# Shaping a nanobody against a PadR-family regulator

The nanobody covers a largely helical surface of its target, a transcription regulator PadR N-terminal domain-containing protein. Two stretches far apart in sequence meet there, mixing aromatic and aliphatic side chains with charged ones.

Target sequence: MNTLSYGLLGLLARRESSGYDLMLRIQPFWQAKHSQIYPLLSSMEEKQLLSSHWVQQSDKPDKKIYAITEKGMQKLREWMYQPIAPAVTKDELSLRTFCLWLTEIGIAVDIFEDRRIGYLEKKRYYEQILEGIPEDTREIGSKAFSNYVLATKGLMMAETELKWCDWVLELLRRQQHTTASKHGRTNFETLS

Starting nanobody: QVQLVESGGGVVQPGRSLRLSCAASGFTFSILVMGWYRQAPGKQRELVARIDTVRGTINYADSVKGRFTISRDNSKNTMYLQMNSLKPEDTAVYYCAALAPWLFEGVYEYWGQGTQVTVSS

In silico complex, binder last:
Amino acid sequence: MNTLSYGLLGLLARRESSGYDLMLRIQPFWQAKHSQIYPLLSSMEEKQLLSSHWVQQSDKPDKKIYAITEKGMQKLREWMYQPIAPAVTKDELSLRTFCLWLTEIGIAVDIFEDRRIGYLEKKRYYEQILEGIPEDTREIGSKAFSNYVLATKGLMMAETELKWCDWVLELLRRQQHTTASKHGRTNFETLS
Amino acid sequence: QVQLVESGGGVVQPGRSLRLSCAASGFTFSILVMGWYRQAPGKQRELVARIDTVRGTINYADSVKGRFTISRDNSKNTMYLQMNSLKPEDTAVYYCAALAPWLFEGVYEYWGQGTQVTVSS
């Protein structure tokens, strides 16, 4: 079983879901498409790690609901003892930063100011989440503990990215001031 | 915070075109599904068009197929509805809607305030 399979089991351990709802719920952890998810659900049902049943809807086609089984729960608990794979990231801003030498300082400032605004929004988002997590539910063994730890990571990452953006903006603004300062005269001493 | 803001509505003559815009802001995670809904007076809100990036599908109501085109600019987090060959029956308040995660275990539905489109001679 791959990491995405265990992620789907982890979501089902919290509550049962349709396949479509699982596709939406997994996106913050793992970007996955219909073509990746439904074969995994089918395989796990065949292995009895999850079960399914149909629920009738009044104005939509019937919905297939998946639920984790006790066998699935045990498999998920065993997974918690396995080594964690290294993260893989894609970061367009880092690639754009690598290419900054090809552009004007004003454009570079705009890029980092725009990104800074985005990280301020992320910071506010995670602050709001953390305000909504009661202090007495932050113990290991509760579902709130996982949310608390993950939201705290999100806040710390947003703060770090803000620090980086501010640092780059300071470097850029110093160079704007240096360029402006060079409009003055040359030194009066001569080497003749 | 999280906001969806529609623009581009108005009063136009039949056969003319309008382009609606929906600007999304305050979302931390990628918006997974975006769409346009409309509600005429005394009628239920109905789907017009939607983009589902997880399924990779675009869907249109039968009544607008071939006349309306939905599109999305992910770099601006903005969705558009190009409405051509407008008819009086297209008169409605048009709402932007989005599905996006809120906290790691929830997916929530967000709605704009709506923009009026009136097609009359």

All structures and effects on binding here are computed, judged from a model's view of the interface rather than measured. Each mutant is built on and compared with the reference, the best design so far. Swapped residues belong to the binder, and the partners they touch always belong to the target.

## T28F + D52F + V107W

Q: T28 in CDR1 touches target K122, Y125 and Y126. D52 in CDR2 hydrogen-bonds to Y20, and V107 in CDR3 meets L24. How do aromatic replacements fare?

A: The mutant ranks far worse and cannot be placed reliably. Added bulk and the removal of D52's hydrogen-bonding group are plausible causes.

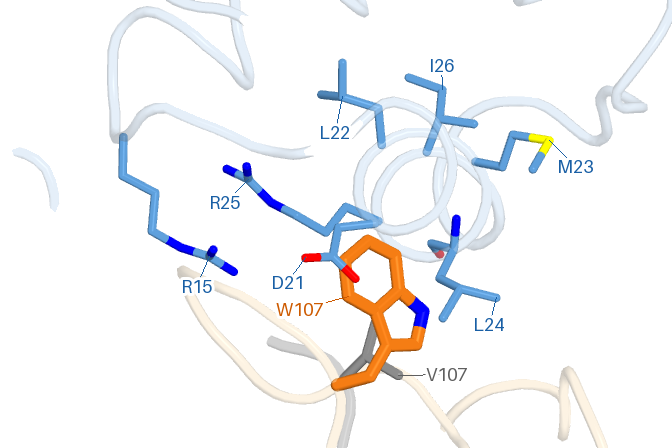
V107W laid onto the earlier pose near target R15, L24 and R25, with the old side chain gray, the new one orange and target residues blue. Throughout, dashed lines are the polar contacts of just the one model drawn; the discussion ignores those that don't recur across predictions.

## G26R + L103Y

Q: G26 grazes target E121, while L103 rests against I129 and N147 and bonds through its backbone to Y125. What happens when both grow?

A: Affinity is expected to fall. No dependable pose emerges, so crowding by tyrosine or lost glycine flexibility remains conjecture.

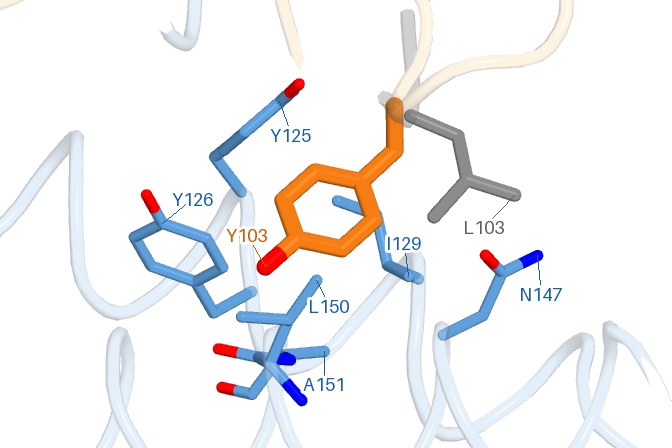
L103Y beside target Y125, I129 and N147.

## F29K + F104I

Q: Binder F29 contacts target P28 and Y125; binder F104 contacts target P28, F29 and L150. What follows from replacing both rings?

A: The pair ranks far worse, with an uncertain pose. Either swap could disrupt hydrophobic packing.

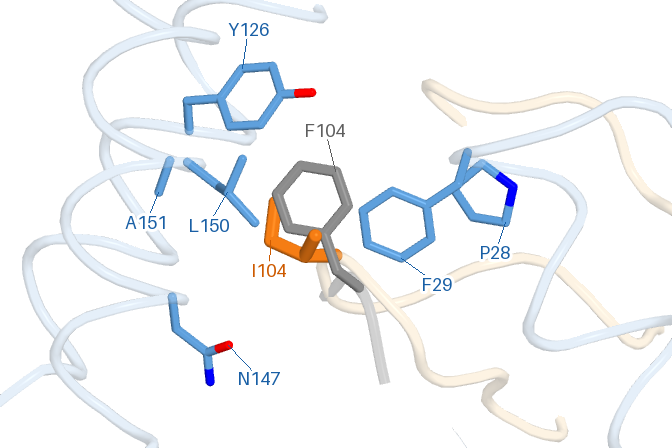
F104I near target P28, F29 and L150.

## T28Y + R55E + W102F

Q: T28 lies against target K122, Y125 and Y126, R55 against Y20, and W102 against Y125. How does this mutant compare?

A: It ranks better and becomes the reference. Y28 keeps K122 and Y125, E55 meets M23 and hydrogen-bonds to H34, and F102 spans Y125, Q128 and I129. The new CDR2 bond and broader CDR3 packing may outweigh contacts lost elsewhere, though no swap is isolated.

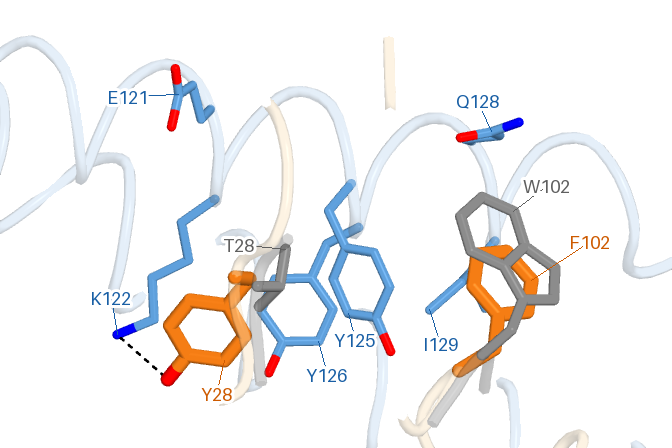
T28Y + W102F with target K122, Y125, Q128 and I129.

## V54L + L99M + F104I

Q: V54 touches target M23 and Q27, L99 skims L24, and F104 now meets N147 and L150. What do these hydrophobic exchanges do?

A: They are expected to reduce affinity sharply, and the pose is unresolved. F104I recurs in a poor mutant, hinting that shape matters there as well as hydrophobicity.

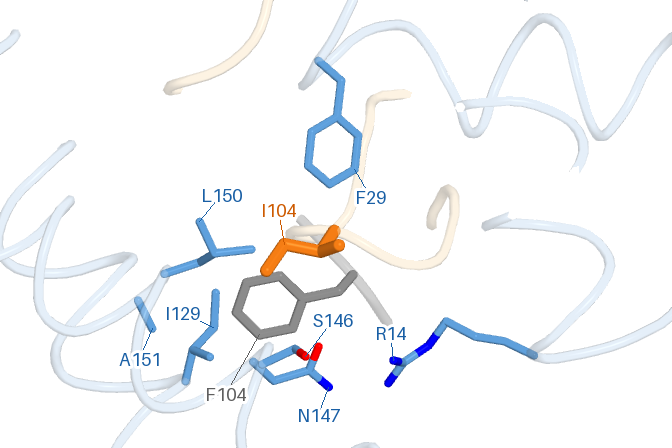
F104I among target F29, N147 and L150.

## E55R + L103I + F104P

Q: E55 bonds to target H34, L103 contacts Y125, Y126 and I129, and F104 meets N147 and L150. Where does this combination rank?

A: Worse than the reference. R55 returns to Y20, I103 keeps the backbone bond to Y125, and P104 retains only N147. Giving up H34 and L150 probably contributes.

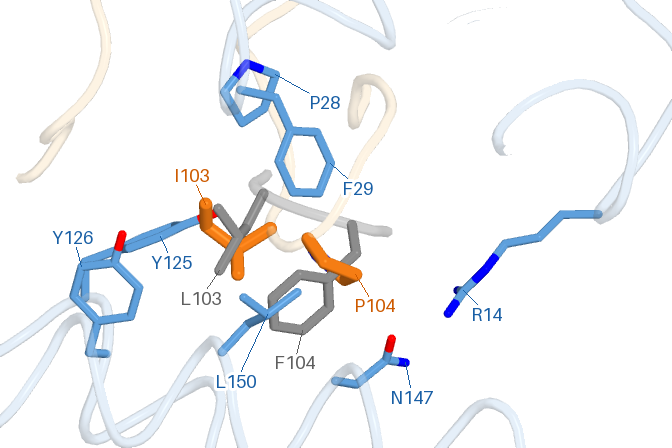
L103I + F104P near target P28, Y125, Y126 and N147.

## F27Y + G106K

Q: F27 only brushes target E121, as G106 does R15. What comes of swapping these peripheral residues?

A: The pair is expected to enhance affinity and is carried forward. Both positions stay peripheral, so their own contacts do not explain the gain. Elsewhere, binder Q1 and R50 gain hydrogen bonds to target Q128 and Y20 respectively, while L103 loses its bond to Y125.

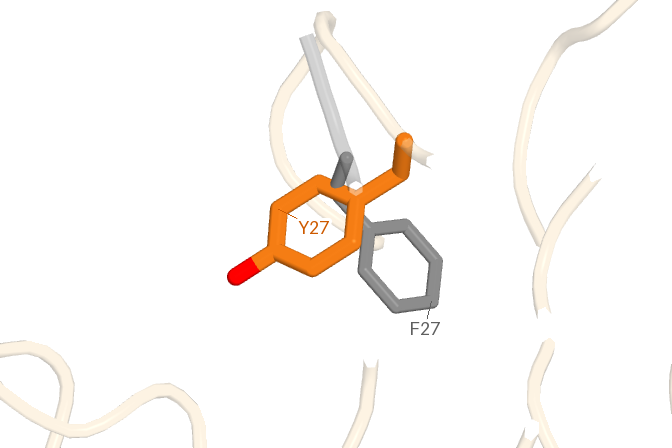
F27Y, with no target residue near enough to draw.

## Y28T + F102W

Q: Y28 leans on target K122 and Y125. F102 covers Y125, Q128 and I129, with a backbone bond to Y125. What does restoring the starting residues do?

A: The ranking is about level, and the reference stays. T28 has no stable contact, but W102 keeps the same packing partners and binder Y27 gains R124 and Q128, perhaps compensating.

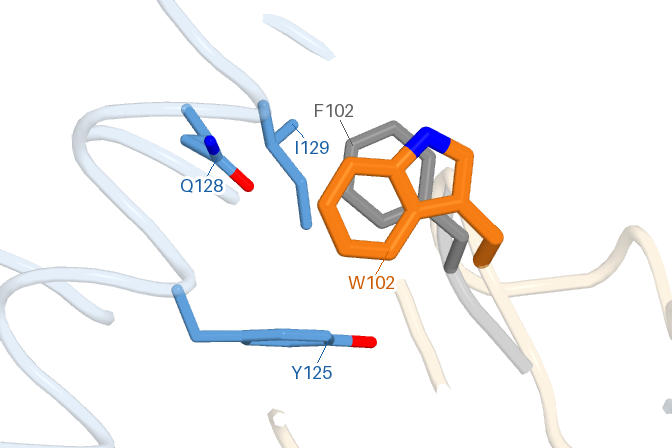
F102W against target Y125, Q128 and I129.

## Y27F + L99K + F102W

Q: Y27 grazes target E121, L99 grazes L24, and F102 covers Y125, Q128 and I129. How does this set fare?

A: It ranks far worse. F27 gains packing against E121, K122 and Y125, W102 lacks the Q128 contact, and K99 scarcely reaches Y20. Since the previous mutant tolerates F102W, the new charge at 99 is a reasonable suspect.

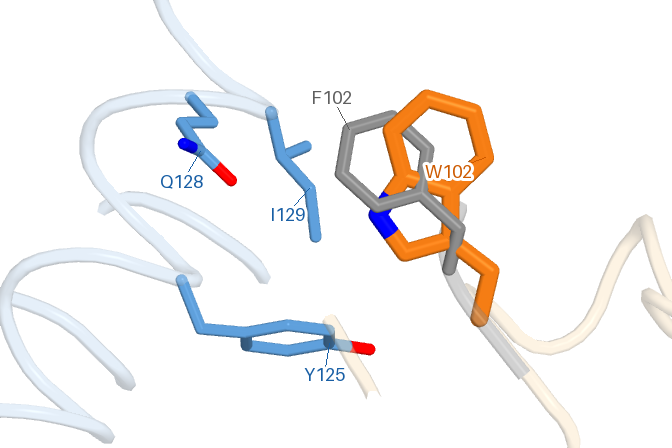
F102W beside target Y125, Q128 and I129.

## G26A + R50H + F102Y

Q: G26 has no stable partner, R50 bonds to target Y20, and F102 spans Y125, Q128 and I129. What is the predicted effect?

A: A large drop in affinity is expected. Neither A26 nor H50 holds a contact, and Y102 keeps only I129. Histidine may be too short to reach Y20, and tyrosine's hydroxyl may displace the ring at 102.

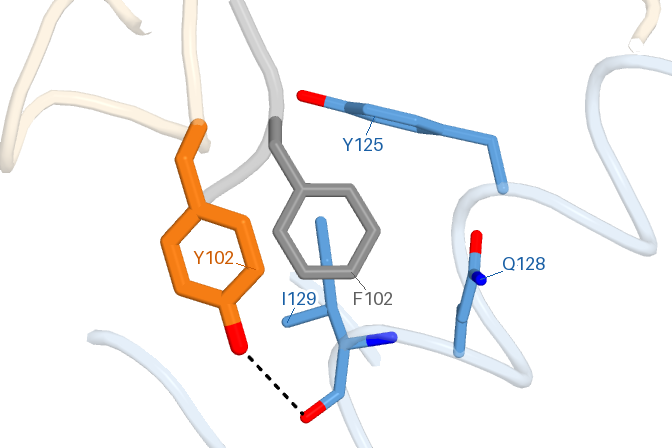
F102Y with target Y125, Q128 and I129.

## Y28M + V54D + E105W

Q: Y28 touches target K122 and Y125, V54 touches M23 and Q27, and E105 forms salt bridges with R14, R15 and R25. What do these swaps bring?

A: A far worse ranking and no trustworthy pose. Tryptophan cannot balance the arginines' charge, and aspartate likely suits M23 poorly.

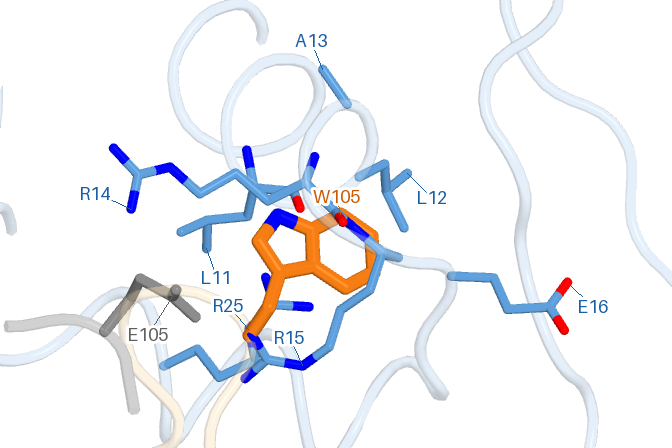
E105W laid onto the earlier pose near target R14, R15 and R25.

## Y28E + L99F + P101R

Q: Y28 meets target K122 and Y125, L99 skims L24, and P101 rests on P28. How does the interface respond?

A: The mutant ranks far worse, and the binder shifts. E28 and F99 have no steady partners. R101 forms a salt bridge with D21 but sits near R15 and R25, whose repulsion may outweigh it.

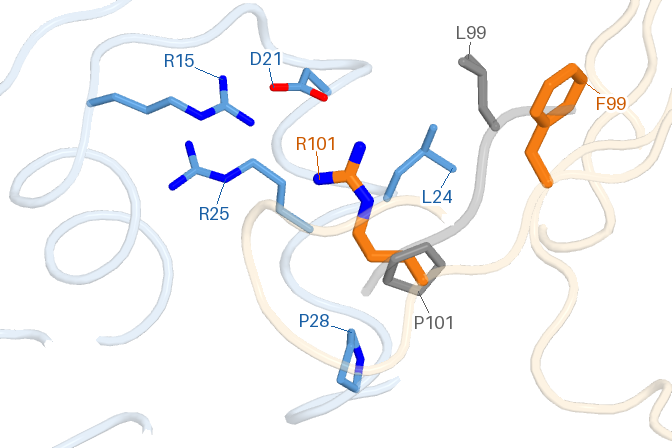
P101R + L99F near target R15, D21, L24 and R25.

## R50A + V54Q + E105Y

Q: R50 bonds to target Y20, V54 contacts M23 and Q27, and E105 pairs with R14, R15 and R25. What happens with neutral replacements?

A: Predicted affinity falls steeply, and placement becomes unreliable. Removing E105's charge again looks costly, although the CDR2 swaps may share the blame.

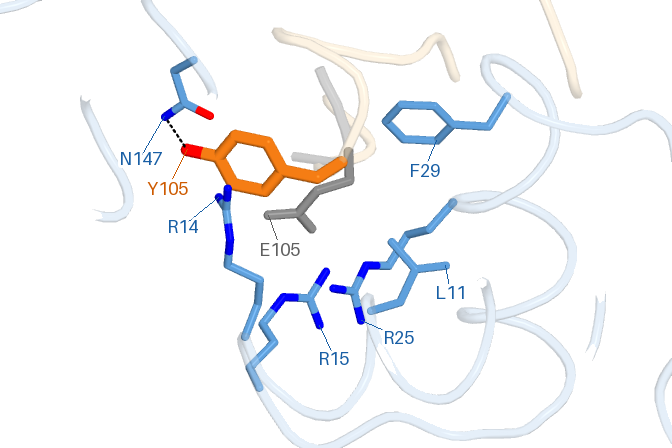
E105Y among target R14, R15 and R25.

## V54S + E55W + F104V

Q: V54 and E55 together cover target M23, Q27 and H34. F104 nestles among target F29, Y126, N147, L150 and A151. Where does this mutant land?

A: It ranks far worse, without a settled pose. Valine may underfill the site at 104, while the CDR2 swaps could disturb the fit around M23 and H34.

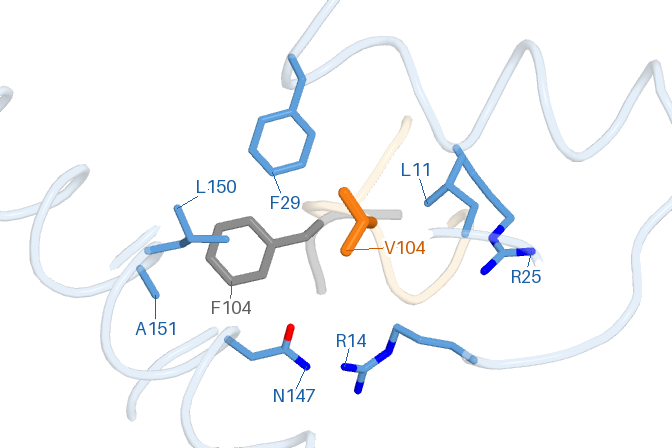
F104V with target F29, N147, L150 and A151.

## V54S + F102Q + V107W

Q: V54 meets target M23 and Q27, F102 covers Y125, Q128 and I129, and V107 touches L24 and R25. What results?

A: The swaps are expected to reduce affinity greatly. In a shifted pose, S54 bonds to Q31, Q102 only grazes Y125 and I129, and W107 keeps just L24. Binder L32 also loses L24 and Q27, suggesting a broad loss of hydrophobic packing.

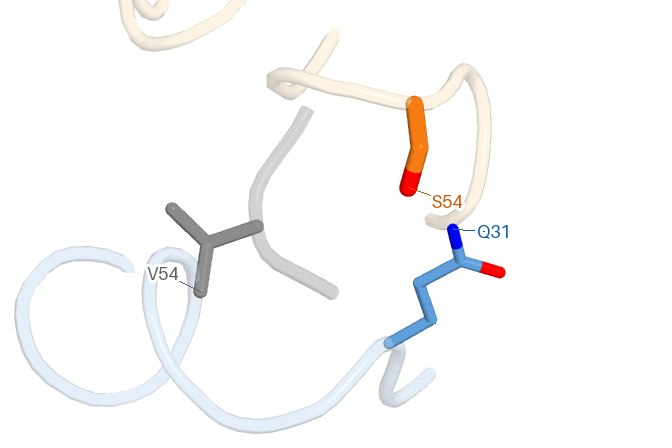
V54S beside target Q31, with the old binder laid onto the new pose.

## Y27H + E55Y + L103I

Q: Y27 brushes target E121, E55 bonds to H34's backbone, and L103 lightly touches I129 and N147. How do the replacements compare?

A: They rank worse. H27 and I103 make only marginal contact, and Y55 lies against M23 and H34 without the hydrogen bond. That loss, along with R50's bond to Y20, may explain the decline.

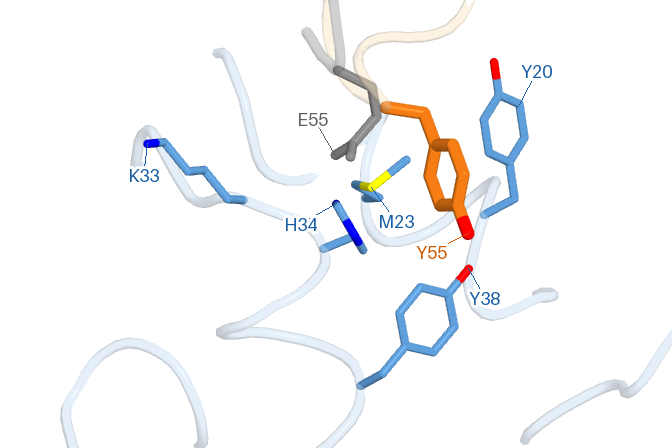
E55Y near target Y20, M23 and H34.

## Y27F + F102W + F104L

Q: Y27 grazes target E121, F102 covers Y125, Q128 and I129, and F104 sits among target F29, Y126, N147, L150 and A151. What is the effect?

A: The mutant ranks better and becomes the reference. F27 meets R124, Y125 and Q128, while W102 reaches I129, I133 and N147. L104 settles against target L11, I26 and F29 and bonds through its backbone to R25. Leucine branches farther from the backbone than isoleucine or valine and lacks proline's constraint, which may allow this fit. The other swaps also appear in the far worse L99K mutant, strengthening the suspicion of that lysine.

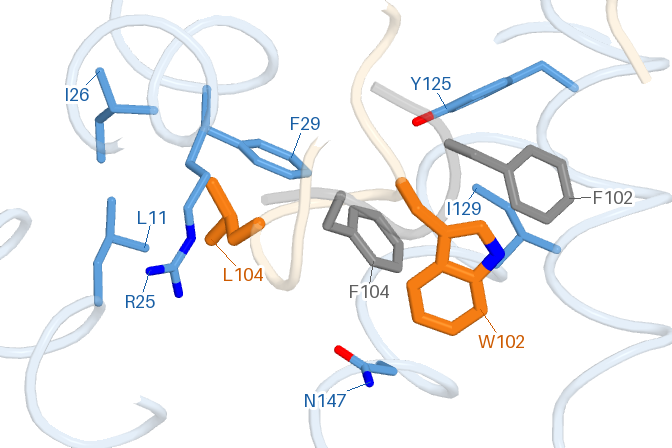
F104L + F102W with target L11, R25, I26, F29, I129 and N147.

## What this target wants

The best design carries T28Y + R55E + F104L + G106K and ranks far better than the start, with a confidently predicted interface.

Final nanobody: QVQLVESGGGVVQPGRSLRLSCAASGFYFSILVMGWYRQAPGKQRELVARIDTVEGTINYADSVKGRFTISRDNSKNTMYLQMNSLKPEDTAVYYCAALAPWLLEKVYEYWGQGTQVTVSS

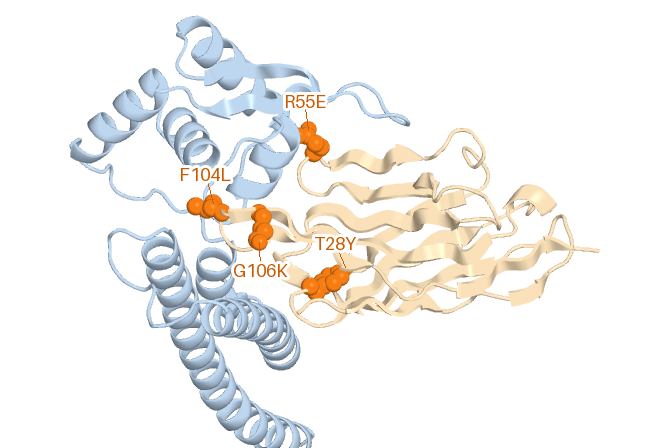
The final complex, with the target pale blue, the binder pale orange and side chains that differ from the start as orange spheres.

In CDR3, the predictions favor proline at 101, tryptophan or phenylalanine at 102 near target I129, and leucines at 103 and 104. Glutamate at 105 faces the arginines around target R14, and valine at 107 covers L24 and R25.

In CDR2, they favor R50 and D52 bonding to target Y20, valine at 54 against M23, and glutamate at 55 bonding to H34. In CDR1, aromatic rings at 27 and 29 cover the target helix around Y125.

The predictions disfavor positive charge at 99 or 101, isoleucine, valine or proline at 104, and aromatics at 55, 105 or 107. Every mutant combines swaps, so each of these preferences remains an inference.